# Side-chain swaps in a minibinder for an initiator Rep protein

The target was an initiator Rep protein WH1 domain-containing protein from Alphaproteobacteria.

Target sequence: MGKTLAQRYNSDGIVKAGEMIEVKNTSALTLHDRRVLNLLIRHAADKIADDREHVIPMRELRSSHKGGERVRDSIERLMTTLVLVPTKDSKGRKATRRTTLLADTTTTDDEENPQGEVRYSFSPTMRDILRRSEYWGRIKPYVMFAFSTKYALALYEALCLRRNLARSEQDFSIGEFREMLGVAPDKLKAFPQLKQSALAPAIGEINTLSDFNVEVEPLREGGQQRGTLTGFRVRWESKEPEAWNEVLTELMRPKVGRKARLRGTVESVAGVLALV

Starting binder sequence: DEIKKQLKKAFKEKSKIFKLIESGNASVKELKKKSKKFKKLIEKLLKLIKKKKKKDPGFTVSKKMMKQLDNLVEFLFNIKKLIEELEEEEEKKQ

Every structure and outcome here reflects a computed view of the interface, not a laboratory measurement.

## Helix 2 and the preceding loop

Lys39Phe was compared with the starting binder, and the predicted advantage in binding went to the variant. On binder helix 2, lysine had rested against target Met252; phenylalanine kept that contact and reached Leu248 too. An aromatic ring probably suited these hydrophobic neighbours better than a flexible, charged chain. This design became the running best.

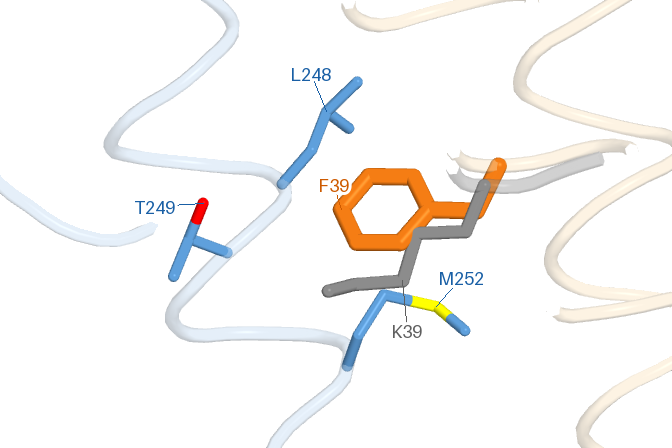
Lys39Phe near Leu248, Thr249 and Met252, with the old side chain gray, the new one orange and target residues blue. Here and below, any dashes link polar atoms that lie close in one sampled model; the text counts only contacts that most of the models share.

For this binder, Ser27Thr was predicted to be binding-neutral. Neither serine nor threonine at this loop position made lasting contact with the target, so the extra methyl group presumably had little to act on. The swap was not kept.

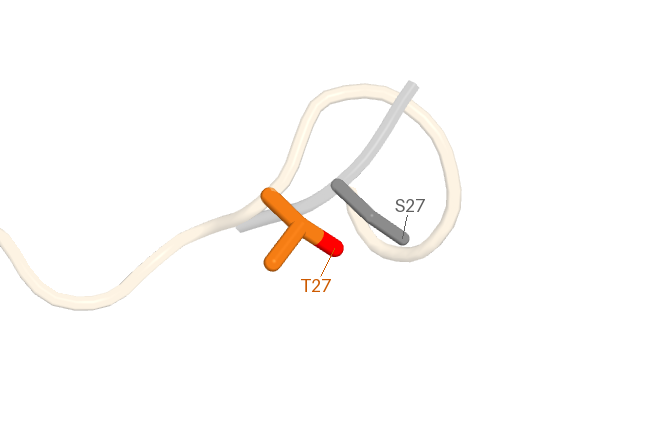
Ser27Thr, with no target residue close enough to be drawn.

## The central hydrophobic patch and its rim

With Val73Ala/Glu74Gln, the binder was expected to bind less readily. Val73, on binder helix 3, had nestled against target Tyr142, Trp244 and Leu248, and alanine no longer reached Trp244. Gln74 sat more firmly against Pro141 and Tyr142 than glutamate had, hydrogen-bonding to the Tyr142 backbone. Elsewhere, binder Asp70 gained contacts while Phe77 lost Leu248 and Leu251. Poorer hydrophobic filling plausibly outweighed the gains, and the pair was dropped.

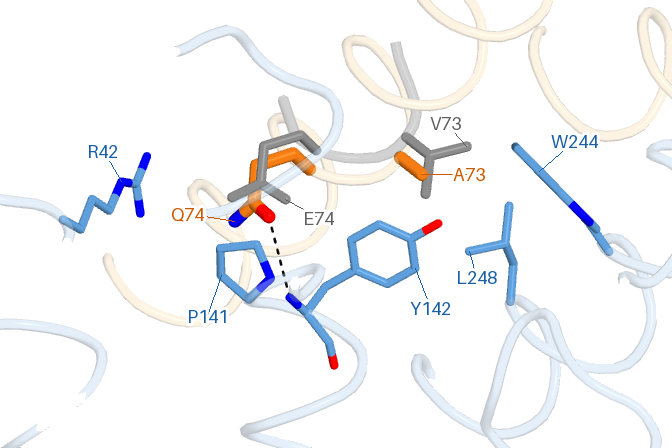
Val73Ala/Glu74Gln beside target Pro141, Tyr142, Trp244 and Leu248.

Lys51Glu/Val73Ala underperformed the running best by a wide margin in predicted binding. Binder position 51, on helix 2, had no persistent target contact with either residue. Ala73 now touched only Tyr142, and Phe77 again lost Leu248 and Leu251. Two setbacks sharing alanine suggested that valine's bulk mattered, although the charge reversal could have contributed here. Both swaps were discarded.

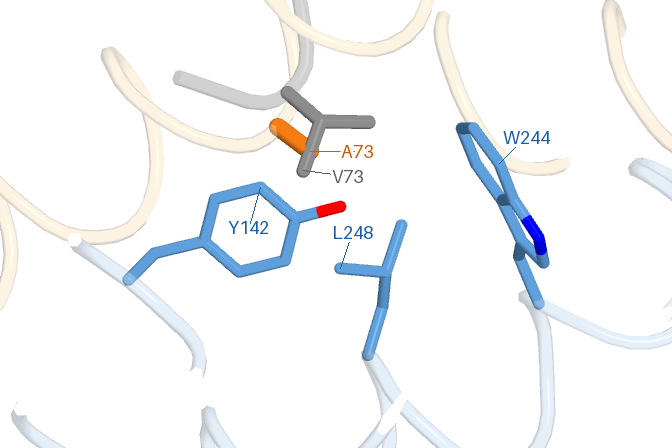
Val73Ala with target Tyr142, Trp244 and Leu248.

Following Lys53Glu/Asn71Glu, the binder was modelled to bind far less tightly. Lys53, on helix 2, had formed salt bridges with target Glu240 and Glu242; glutamate put a negative charge beside both. On helix 3, Glu71 leaned on target Ser11, which asparagine had only brushed. Turning attraction into repulsion at position 53 was the likelier cause, though it was not tested alone. The running best stood.

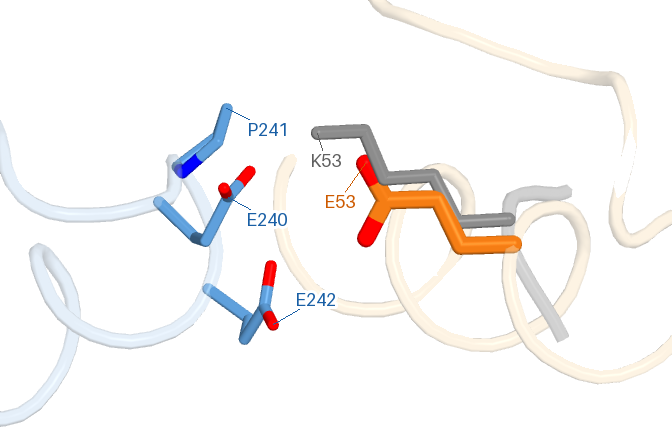
Lys53Glu near target Glu240, Pro241 and Glu242.

Ser35Leu/Asp70Glu was set against the running best, and predicted binding favored the variant. On binder helix 2, leucine settled onto target Met252, which serine had scarcely reached. On helix 3, the longer Glu70 kept the salt bridge to Lys140, added contact with Trp244 and escaped aspartate's proximity to the like-charged Asp12. Binder Lys92 also gained a salt bridge to Glu112, while Lys53 lost its bridge to Glu240. Either swap could have helped, and both joined Phe39 in the new running best.

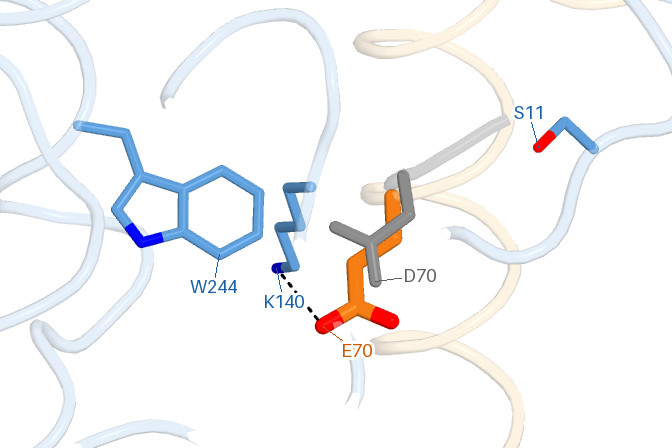
Asp70Glu among target Ser11, Lys140 and Trp244.

## The far end of helix 3

Lys81Arg/Leu86Lys made no appreciable difference to computed binding. Binder Arg81 lay against target Phe145, which lysine had only grazed, while Lys86 gave up leucine's contact with Met1. The binder shifted, separating its Phe18, Asn78 and Glu85 from target Ala6, Tyr9 and Arg8, respectively. Gains may have offset losses, or these contacts near the target's N-terminus counted for little. Neither swap was retained.

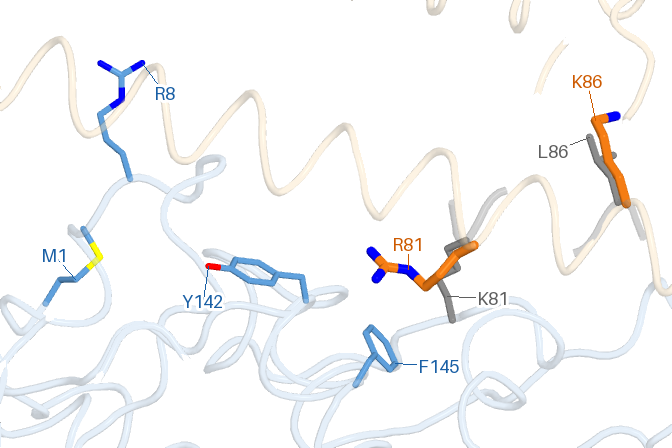
Lys81Arg/Leu86Lys with target Met1, Arg8, Tyr142 and Phe145.

## Along the target helix from Pro241 to Met252

Carrying Phe39Tyr/Val73Asn, the binder was predicted to engage the target less readily. Tyr39 hydrogen-bonded to target Thr249 and stayed on Met252, but lost Leu248. Asn73 kept Tyr142 and Leu248 but, like alanine, missed Trp244, and the binder moved on the target. Polar groups seemed a poor trade for hydrophobic packing, though the blame could not be divided. Phe39 and Val73 stayed.

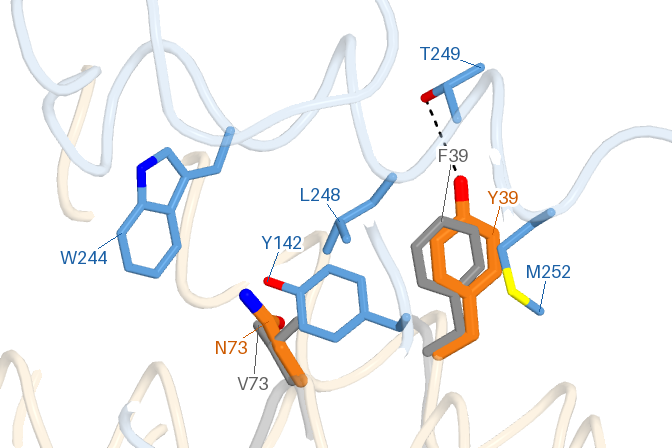
Phe39Tyr/Val73Asn near target Tyr142, Trp244, Leu248, Thr249 and Met252.

Leu35Phe/Leu76Arg fell far short of the running best in modelled binding. Both binder leucines had touched target Met252. Phe35 made no lasting contact, whereas Arg76, on helix 3, still lay against Met252 and hydrogen-bonded to its backbone. The binder repositioned, its Phe39 losing Leu248 and its Leu46 losing Pro241. The larger side chains, one of them charged, may have fitted poorly around the methionine, unsettling helix 2. The pair was dropped.

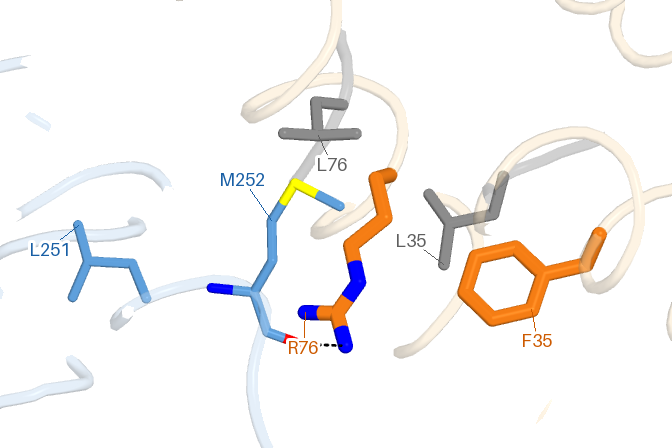
Leu35Phe/Leu76Arg beside target Leu251 and Met252.

After Leu46Ala/Glu70Arg, binding was expected to be much weaker. Leu46, on binder helix 2, had covered target Pro241, Trp244 and Asn245; alanine merely skimmed Asn245. Arg70 lost the Lys140 salt bridge and the Trp244 contact, only brushing Asp12 and Lys140, and the binding position shifted. Removing hydrophobic bulk and placing a positive charge near a lysine were both plausible penalties. Neither swap went forward.

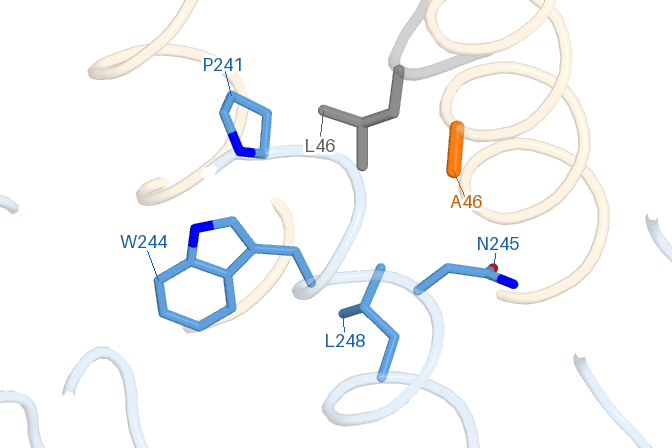
Leu46Ala with target Pro241, Trp244, Asn245 and Leu248.

## Along helix 3

Glu85Gln against the running best was a tie in predicted binding. Neutralizing this binder residue removed its salt bridge to target Arg8, leaving only a glancing contact with Glu60. The bridge evidently added little, perhaps because water competes well for charges at an interface's edge. Glu85 remained.

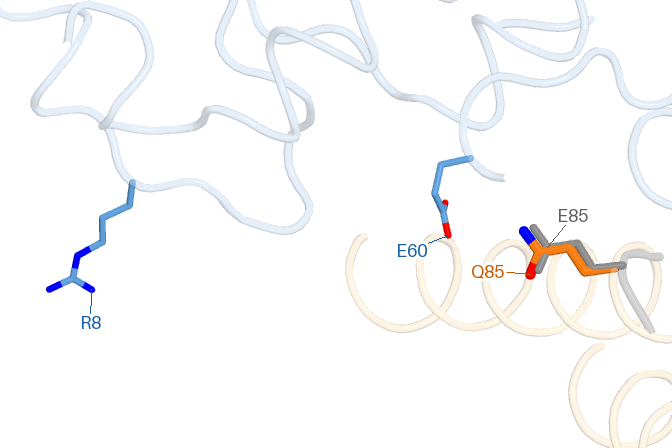
Glu85Gln near target Arg8 and Glu60.

Glu70Asp/Asn78Phe was computed to neither help nor hinder binding. Binder Asp70 held the Lys140 salt bridge but lost Trp244, and Phe78 lacked asparagine's contact with Tyr9. Binder Lys53 regained its bridge to Glu240. Either acid thus seemed workable at position 70, hinting that Leu35 mattered in the earlier gain, although the accompanying swap prevented a clean test. The running best was unchanged.

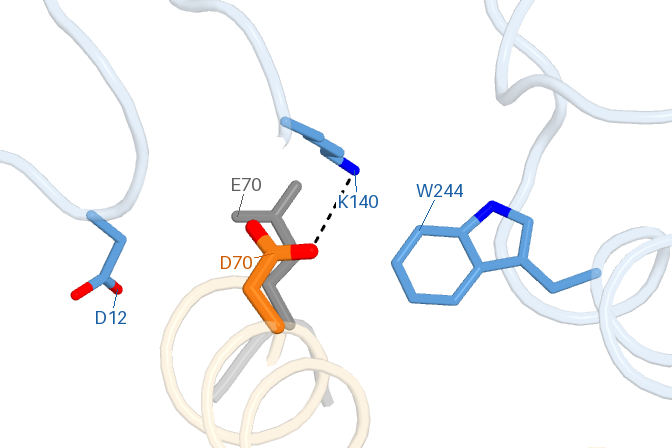
Glu70Asp with target Asp12, Lys140 and Trp244.

With Met66His/Ile79Phe, the binder was expected to bind about as before. His66 lay against target Pro241 and Trp244 as methionine had, its ring apparently an adequate substitute. At binder position 79, isoleucine and phenylalanine alike only grazed Tyr9. These swaps were not adopted.

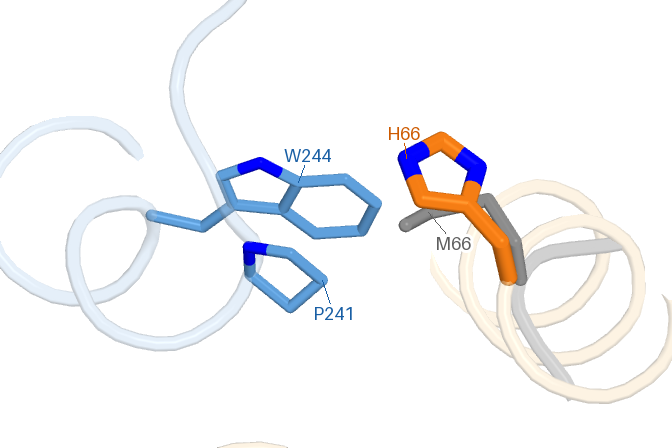
Met66His against target Pro241 and Trp244.

## The face of helix 2

Phe39Gly/Glu43Val trailed the running best in predicted binding. Glycine erased the binder's contacts from position 39 to target Leu248 and Met252, and the binder shifted. Val43 preserved the hydrogen bond with Asn245, which ran through the backbone. Losing the ring was the likelier cause, consistent with the gain from Lys39Phe alone, and glycine may also have loosened the helix. The pair was set aside.

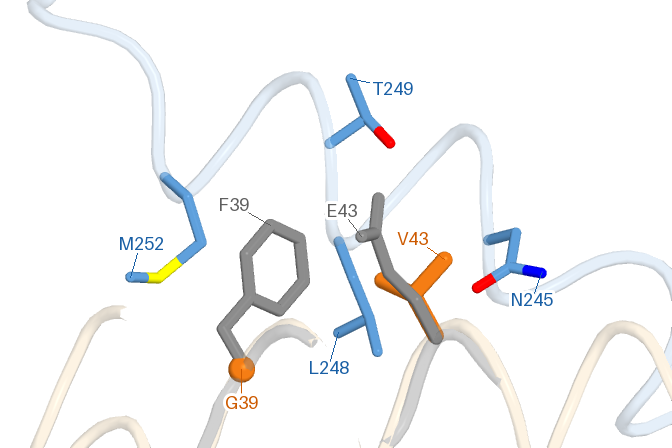
Phe39Gly/Glu43Val near target Asn245, Leu248, Thr249 and Met252.

## The whole interface

The best design overall carried Ser35Leu/Lys39Phe/Asp70Glu. It was predicted to bind far better than the starting binder, and its interface was modelled with confidence.

Final binder sequence: DEIKKQLKKAFKEKSKIFKLIESGNASVKELKKKLKKFFKLIEKLLKLIKKKKKKDPGFTVSKKMMKQLENLVEFLFNIKKLIEELEEEEEKKQ

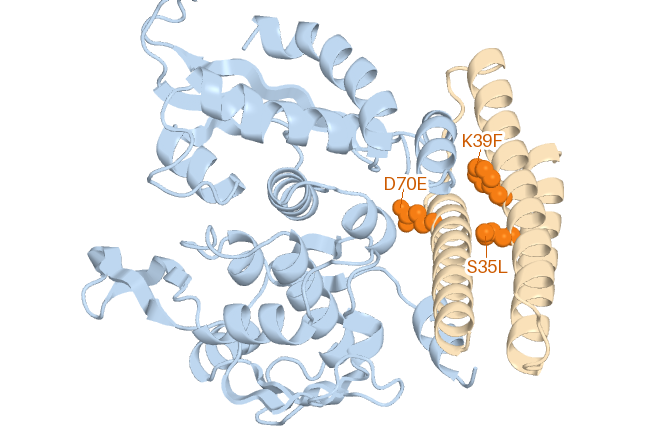
The final complex, with the target pale blue, the binder pale orange and side chains differing from the start as orange spheres.

The predictions favored hydrophobic coverage of target Pro241, Trp244, Leu248 and Met252, together with Tyr142. Binder Phe39 had the clearest support, being the only improvement tested alone. Paired swaps pointed to leucines at 35 and 76 around Met252, Leu46 over Pro241 and Trp244, and Val73 against Tyr142, Trp244 and Leu248. Leu69 and Phe77 also lined this surface but were never varied, while position 66 tolerated histidine as well as methionine.

Around that patch, the predictions favored complementary charge: lysine at binder position 53 facing target Glu242, and an acid at 70 facing Lys140. The loop at 27 and the contacts from helix 3 to the target's N-terminal region appeared more forgiving.

The changes to avoid, on this computed evidence, were reversing those two charges, shrinking side chains at 39, 46 or 73, and crowding Met252 with phenylalanine at 35 together with arginine at 76. New hydrogen bonds did not rescue designs that gave up hydrophobic packing.